The binder covers a mostly helical surface of a bacterial RNA polymerase sigma factor of the sigma-70 family, where exposed aromatic side chains lie among positively charged ones.

Target sequence: MNKGLDKYLEEIGKAKLLTIDEELELVKAVQQKGTDCDEMKQLEKASARFVVSVANQYKDKGLTLMELVDAGMVGLRRAAMKYDLKTDFKFIAYAVWWIRQAIIQAIEEKK

Starting minibinder: GEREYYVDVFLRDEYGVMLMGMEIAPEDEVEDVAREMFDEVKRDHPNAEVEVAAQPIEEDEEDNGKIRFYKYKN

Predicted complex (target, then binder):
């Protein structure tokens, strides 16, 4: 029974929601400063619910949920650095590819 | 062989965005898969904004940054 997971999802779902403009401002700042900055921490906090939702697609593959989330955050950081600020598609739709790739790589490395 | 795509269904509500599901489909099945995924999530969450995106599993230079979006009326 995943009551602990449900509680975790509920608590991270209460994090401050970012508007699309606020999200892009954080991504822009990350690209200027690198991923070791407060703006990346803010982006990670705001994105945690989404990263968990991606990670949950890979449960039961040899890593704990938190290990999958940690891997997904690596993917999120890569996406933040690589996202084209001039594109017309949403950051999160771009980021899901990188989050997934990092999770898959972490699963494969444990084997 | 025919290119394979991740087909991802997103739900946006008052708590933000979640990935609700993912399927892998060859290009000629993407639209049908996307519609089925949209309908399933929309049925369970009729008041939420639902969107489906498809992008190739393998990144290449010609497709750089191209993501297909599907949004259906119900």
């Amino acid at each position: 029974m995943n009551k602990g997971l449900d509680k975790y999802l509920e608590e991270i779902g209460k994090a401050k929601l970012l508007t699309i403009d606020e999200e892009l401002e954080l991504v822009k700042a990350v690209q200027q400063k690198g991923t070791d900055c407060d703006e990346m921490k803010q982006l990670e906090k705001a994105s945690a619910r989404f990263v968990v939702s991606v990670a949950n697609q890979y449960k039961d593959k040899g890593l704990t949920l938190m290990e999958l989330v940690d891997a997904g955050m690596v993917g999120l950081r890569r996406a933040a650095m690589k996202y084209d600020l001039k594109t017309d598609f949403k950051f999160i739709a771009y980021a899901v590819w990188w989050i997934r790739q990092a999770i898959i790589q972490a699963i494969e490395e444990k084997k | 062989g025919e290119r394979e795509y991740y087909v991802d269904v997103f739900l946006r509500d008052e708590y933000g965005v979640m990935l609700m599901g993912m399927e892998i489909a060859p290009e000629d099945e993407v639209e049908d898969v996307a519609r089925e995924m949209f309908d399933e999530v929309k049925r369970d969450h009729p008041n939420a904004e639902v969107e489906v995106a498809a992008q190739p599993i393998e990144e290449d230079e010609e497709d750089n940054g191209k993501i297909r979006f599907y949004k259906y009326k119900n």

The binder's strands lie against the target helices bearing Phe50 and Ser53 on one side, and Ala93, Trp97 and Arg100 on the other. All structures and binding effects here are computed; no design has been made or tested. Each mutation alters the binder, and each variant is compared with the current lead, initially the starting design.

## Variant 1: position 10

The mutation p.Phe10Met replaces a first-strand ring that rests against target Phe50, Ala93 and Val96. Predicted binding is improved, and this variant becomes the lead. Methionine keeps Phe50 and Ala93, while binder Asp8 now meets Val96. A flexible hydrophobic chain may fit this space more easily than a rigid ring.

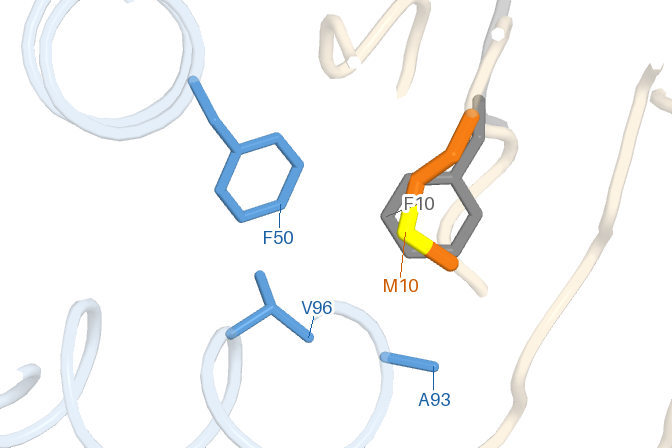
Close-up of p.Phe10Met with target Phe50, Ala93 and Val96, showing the old side chain in gray, the new in orange and target residues in blue. In every panel, a dashed line is a polar contact in that particular model; the text follows the consensus of the predictions, so the two can differ.

## Variant 2: positions 15 and 55

Here p.Tyr15Phe alters a loop residue touching target Arg49, and p.Gln55Val a third-strand residue that contacts target Trp97 and hydrogen-bonds to the Ala93 backbone. The result is a large predicted loss. Both new residues keep their nonpolar contacts, but valine cannot make the hydrogen bond. That is a plausible cause, though the missing tyrosine hydroxyl may also count.

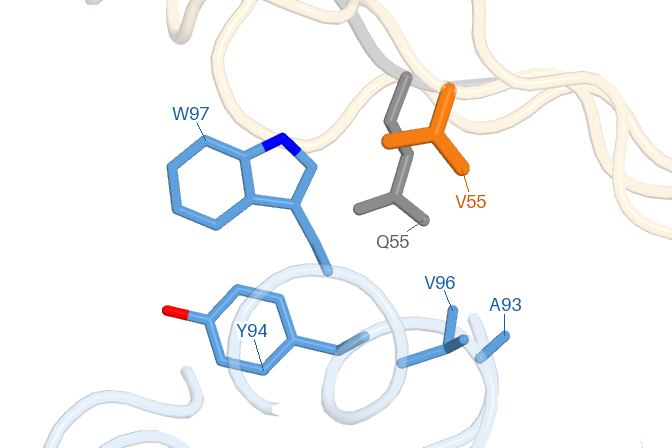
The p.Gln55Val site with target Ala93, Tyr94, Val96 and Trp97.

## Variant 3: position 71

Loop residue Lys71, which only grazes target Lys90, undergoes p.Lys71Arg. Predicted binding is essentially unchanged, and the lead stands. Arginine puts a positive charge near Lys90, but this peripheral exchange preserves charge and seems to matter little.

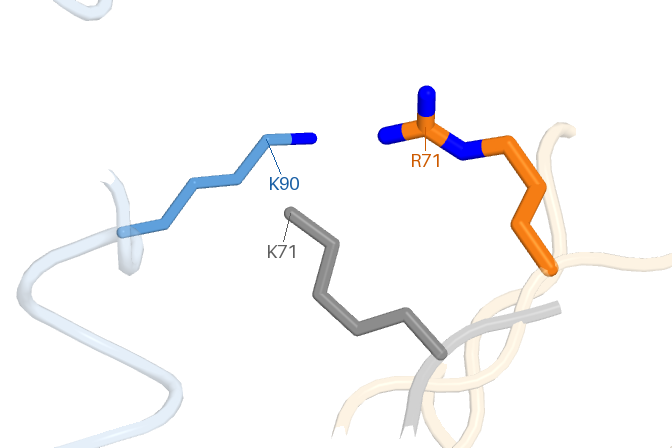
The p.Lys71Arg site with target Lys90, the old binder overlaid on the new pose.

## Variant 4: positions 17 and 51

This variant pairs p.Val17Pro, in the second strand against target Phe50 and Ile92, with p.Glu51Asp, at a third-strand salt bridge to target Lys90. The pair is predicted to stabilize the complex and is carried forward. Both sets of contacts persist; binder Phe69 gains Lys90, while binder Leu19 loses Gln57. Proline may stiffen the backbone, or the shorter acid may hold Lys90 better, but their contributions cannot be separated.

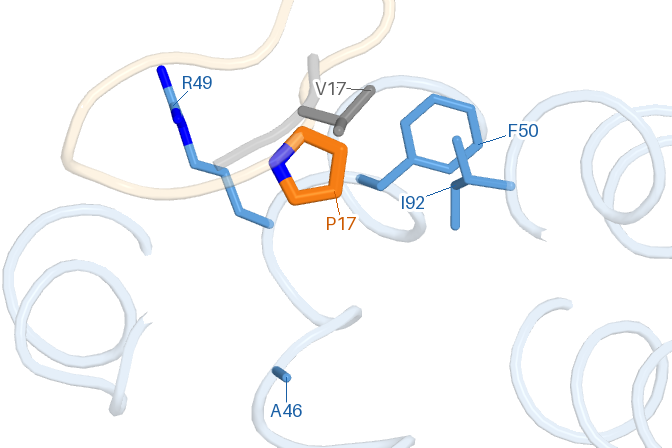
The p.Val17Pro site with target Ala46, Arg49, Phe50 and Ile92.

## Variant 5: positions 19 and 55

Second-strand Leu19 lies against target Phe50, Ser53 and Val54, its backbone hydrogen-bonded to Ser53. The mutation p.Leu19His comes with p.Gln55Leu, at the residue linked to target Ala93 and Trp97. Predicted binding is reduced. Histidine keeps the old contacts and adds a hydrogen bond to target Gln57. However, the bond to Ala93 disappears and binder Tyr6 leaves Trp97, which may outweigh that addition.

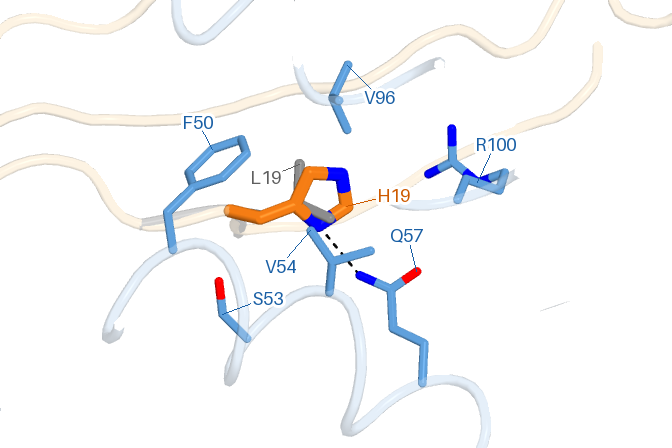
The p.Leu19His site with target Phe50, Ser53, Val54, Gln57, Val96 and Arg100.

## Variant 6: positions 55 and 64

Now p.Gln55Leu, at the same Ala93 and Trp97 contact, accompanies p.Asn64Ser, in a loop position with no stable partner. A predicted loss follows. Serine merely brushes target Trp98, and again the Ala93 bond and the contact of binder Tyr6 with Trp97 vanish. The recurrence implicates the glutamine's removal, although no variant changes it alone.

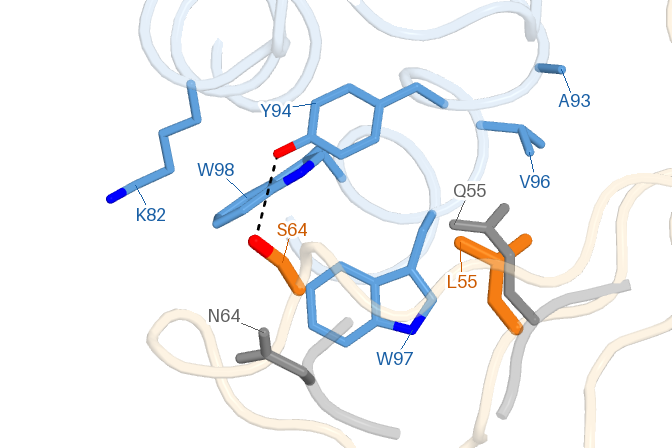
The p.Gln55Leu and p.Asn64Ser sites with target Lys82, Ala93, Tyr94, Val96, Trp97 and Trp98.

## Variant 7: positions 56 and 67

The mutation p.Pro56Arg changes a third-strand residue whose backbone hydrogen-bonds to target Trp97, and p.Ile67Arg a loop residue touching target Phe89 and Ala93. Together they are predicted to destabilize the complex. Arg56 finds no lasting partner, and Arg67 shifts to Tyr94 and Trp97. Binder Tyr6 and Glu59 lose Trp97, and Gln55 loses its Ala93 bond, suggesting that one or both arginines disturb the whole patch.

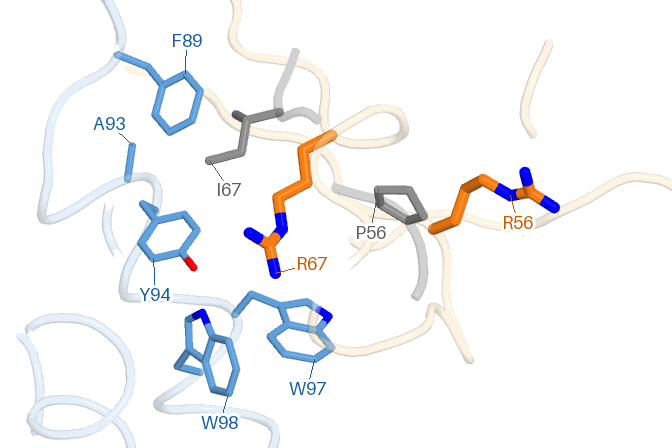
The p.Ile67Arg and p.Pro56Arg sites with target Phe89, Ala93, Tyr94, Trp97 and Trp98.

## Variant 8: positions 6 and 14

First-strand Tyr6 lies against target Trp97 and Arg100, while loop residue Glu14 skims target Leu17. With p.Tyr6Gln and p.Glu14Pro, predicted binding is sharply reduced. Proline still skims Leu17, but Gln6 retains only Arg100, and binder Gln55 loses its Ala93 bond. The missing ring is the likelier cause, though proline could also strain the loop.

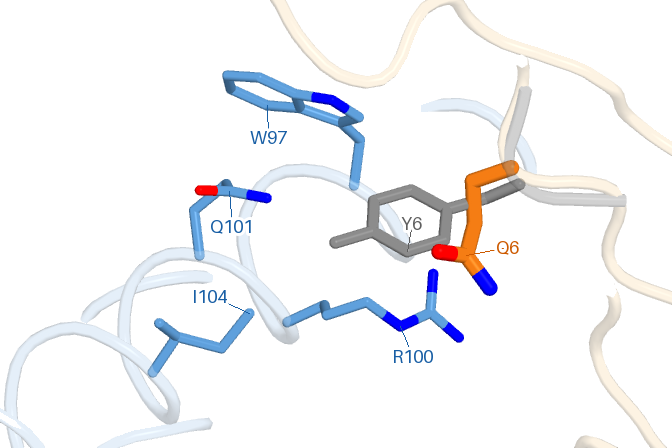
The p.Tyr6Gln site with target Trp97, Arg100, Gln101 and Ile104.

## Variant 9: position 8

Asp8, in the first strand, touches target Val96 and forms a salt bridge with Arg100. Reversing its charge with p.Asp8Lys brings a large predicted loss. The modelled arrangement is too uncertain to assign lysine any contacts, but replacing attraction to Arg100 with repulsion is the natural explanation.

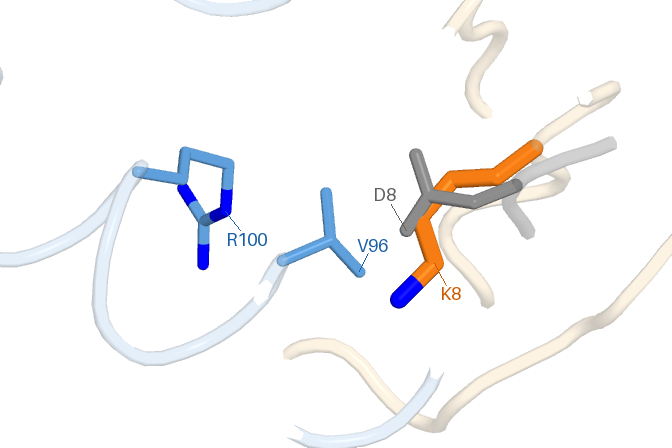
The p.Asp8Lys site with target Val96 and Arg100.

## Variant 10: positions 19 and 53

Here p.Leu19Met changes the residue against target Phe50, Ser53 and Val54, and p.Ala53Leu a third-strand residue in light contact with target Ala93. The combination is predicted to destabilize the complex strongly. Methionine additionally reaches Val96, and Leu53 presses against Ala93. Yet binder Tyr6 loses Trp97, Asp8 loses Val96, and Gln55 loses its Ala93 bond. Extra bulk may wedge the surfaces apart, with either mutation possibly responsible.

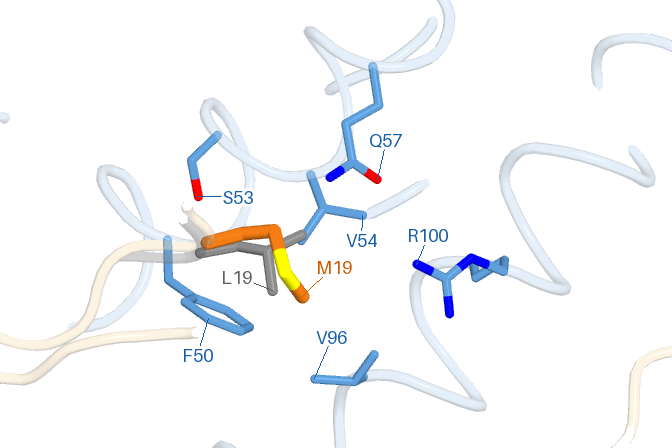
The p.Leu19Met site with target Phe50, Ser53, Val54, Gln57, Val96 and Arg100.

## Variant 11: position 6

On its own, p.Tyr6Gln removes the ring that meets target Trp97 and Arg100. The predicted loss is large, so this mutation needs no help from proline at 14 to do harm. Glutamine keeps only Arg100, binder Gln55 loses its Ala93 bond, and Pro56 and Glu59 lose Trp97. New contacts with target Phe50 and Gln57 do not compensate. The ring appears to support its neighbors' interactions.

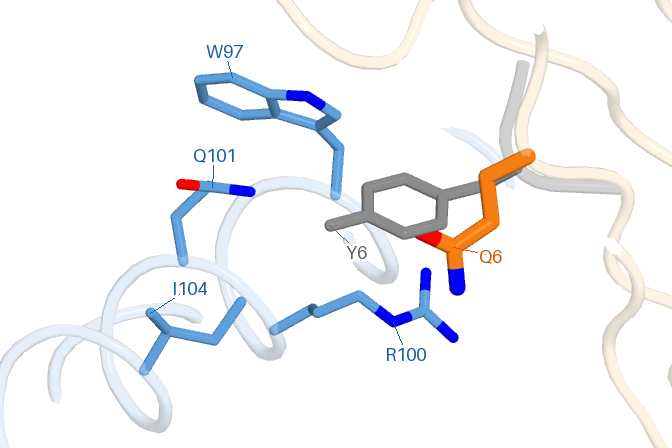
The lone p.Tyr6Gln mutation with target Trp97, Arg100, Gln101 and Ile104.

## Variant 12: position 6

The same tyrosine, against target Trp97 and Arg100, undergoes p.Tyr6Lys. Predicted binding is greatly reduced. Lysine loses Trp97 and brings a like charge beside Arg100, while the hydrogen bonds of binder Gln55 and Pro56 disappear. Since neutral glutamine also fares badly, losing the ring probably matters regardless of repulsion.

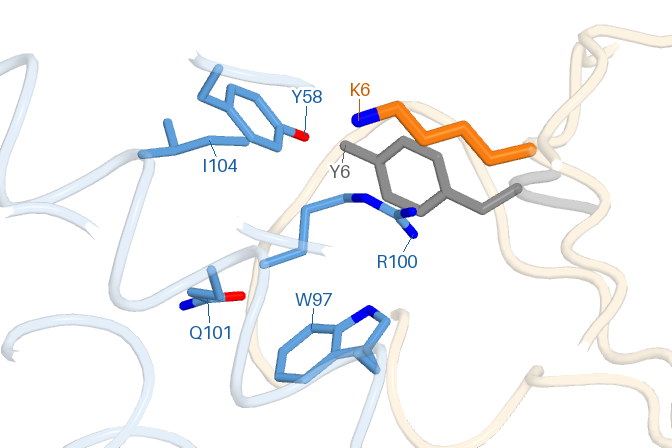
The p.Tyr6Lys site with target Tyr58, Trp97, Arg100, Gln101 and Ile104.

## Variant 13: position 17

The mutation p.Pro17Leu replaces the proline nestled against target Phe50 and Ile92. It is predicted to destabilize the complex markedly. Leucine touches the same partners, and binder Asn64 gains target Tyr94, so the contacts do not explain the result. Proline's compactness or backbone restraint may be what counts.

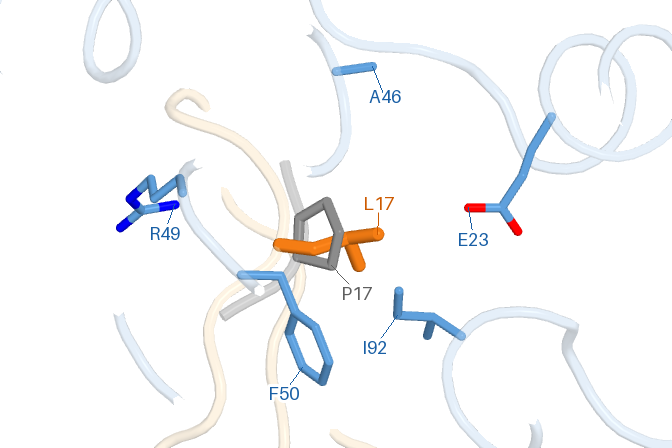
The p.Pro17Leu site with target Glu23, Ala46, Arg49, Phe50 and Ile92.

## Variant 14: position 57

The mutation p.Ile57Val shortens a loop residue at the fringe of target Trp97 and Gln101. There is no clear predicted gain or loss, and it is not adopted. Valine makes the same faint contacts, suggesting that the extra carbon contributes little.

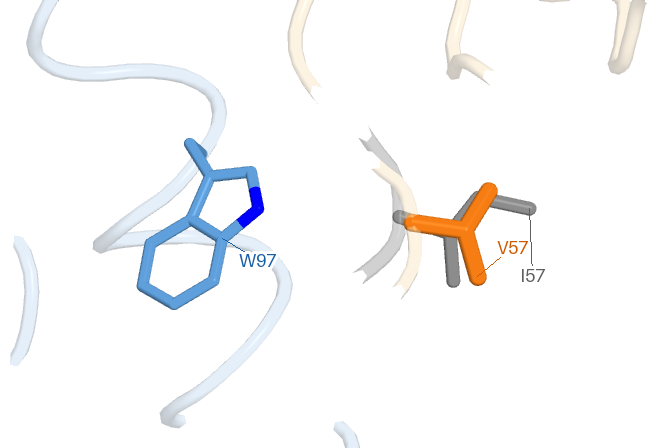
The p.Ile57Val site with target Trp97.

## Variant 15: positions 31 and 57

Here p.Glu31Asp, at a helix position without a regular target partner, joins p.Ile57Val beside target Trp97 and Gln101. Predicted binding stays about level, leaving the lead in place. Asp31 remains unengaged, and Val57 brushes only Trp97. A new salt bridge between binder Lys71 and target Asp88 brings no evident benefit, perhaps because it lies at the rim.

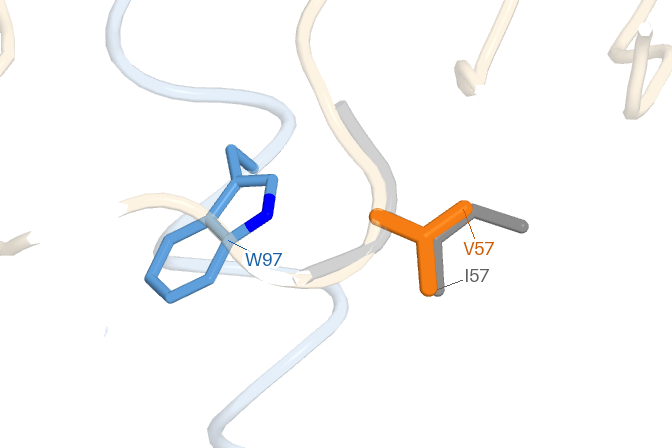
The p.Ile57Val site in this double mutant, with target Trp97.

## Variant 16: positions 19 and 57

This variant combines p.Leu19Ala, against target Phe50, Ser53 and Val54, with p.Ile57Val, near target Trp97 and Gln101. Predicted binding is effectively unchanged, and neither mutation is kept. Val57 retains its light contacts. Alanine gives up Val54 but keeps Phe50, Ser53 and the backbone hydrogen bond, so much of the leucine side chain appears dispensable.

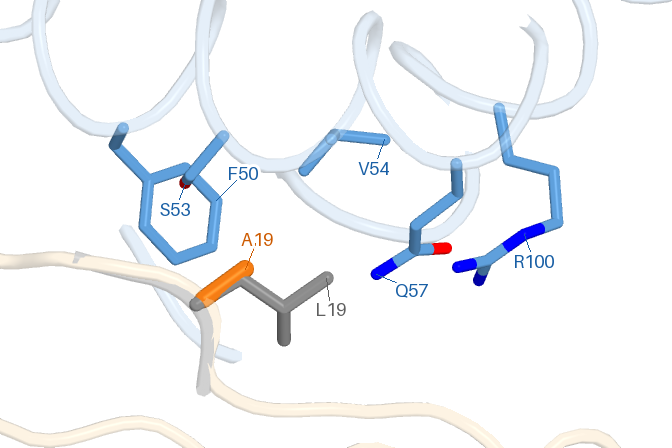
The p.Leu19Ala site with target Phe50, Ser53, Val54, Gln57 and Arg100.

## The resulting design

The best design overall is variant 4, carrying p.Phe10Met, p.Val17Pro and p.Glu51Asp. It shows a large predicted gain over the start, and its interface is modelled with confidence.

Final sequence: GEREYYVDVMLRDEYGPMLMGMEIAPEDEVEDVAREMFDEVKRDHPNAEVDVAAQPIEEDEEDNGKIRFYKYKN

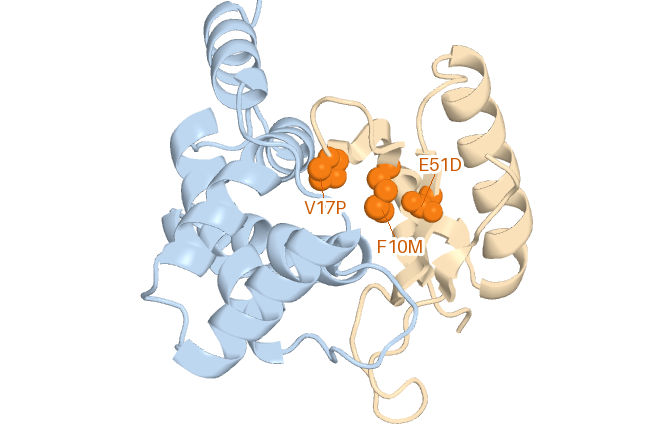
The whole final complex, with the target pale blue, the binder pale orange and side chains that differ from the start as orange spheres.

Around target Trp97 and Arg100, the predictions favor an aromatic ring at binder position 6 and an acid at 8. They also appear to favor glutamine at 55, bonded to the Ala93 backbone, with Pro56 and Ile67 retained nearby. Against target Phe50, they favor methionine over phenylalanine at 10 and proline over leucine at 17. The lead meets target Lys90 with a short acid at 51, though that choice is assessed only together with Pro17. Position 19 accepts alanine with its backbone bond intact, and 31, 57 and 71 tolerate conservative changes.

The predictions argue against lysine facing Arg100, nonpolar replacements at 55, paired arginines at 56 and 67, and enlarging 53 while also changing 19. Added contacts seem to offer little when the network around target Ala93 and Trp97 comes apart.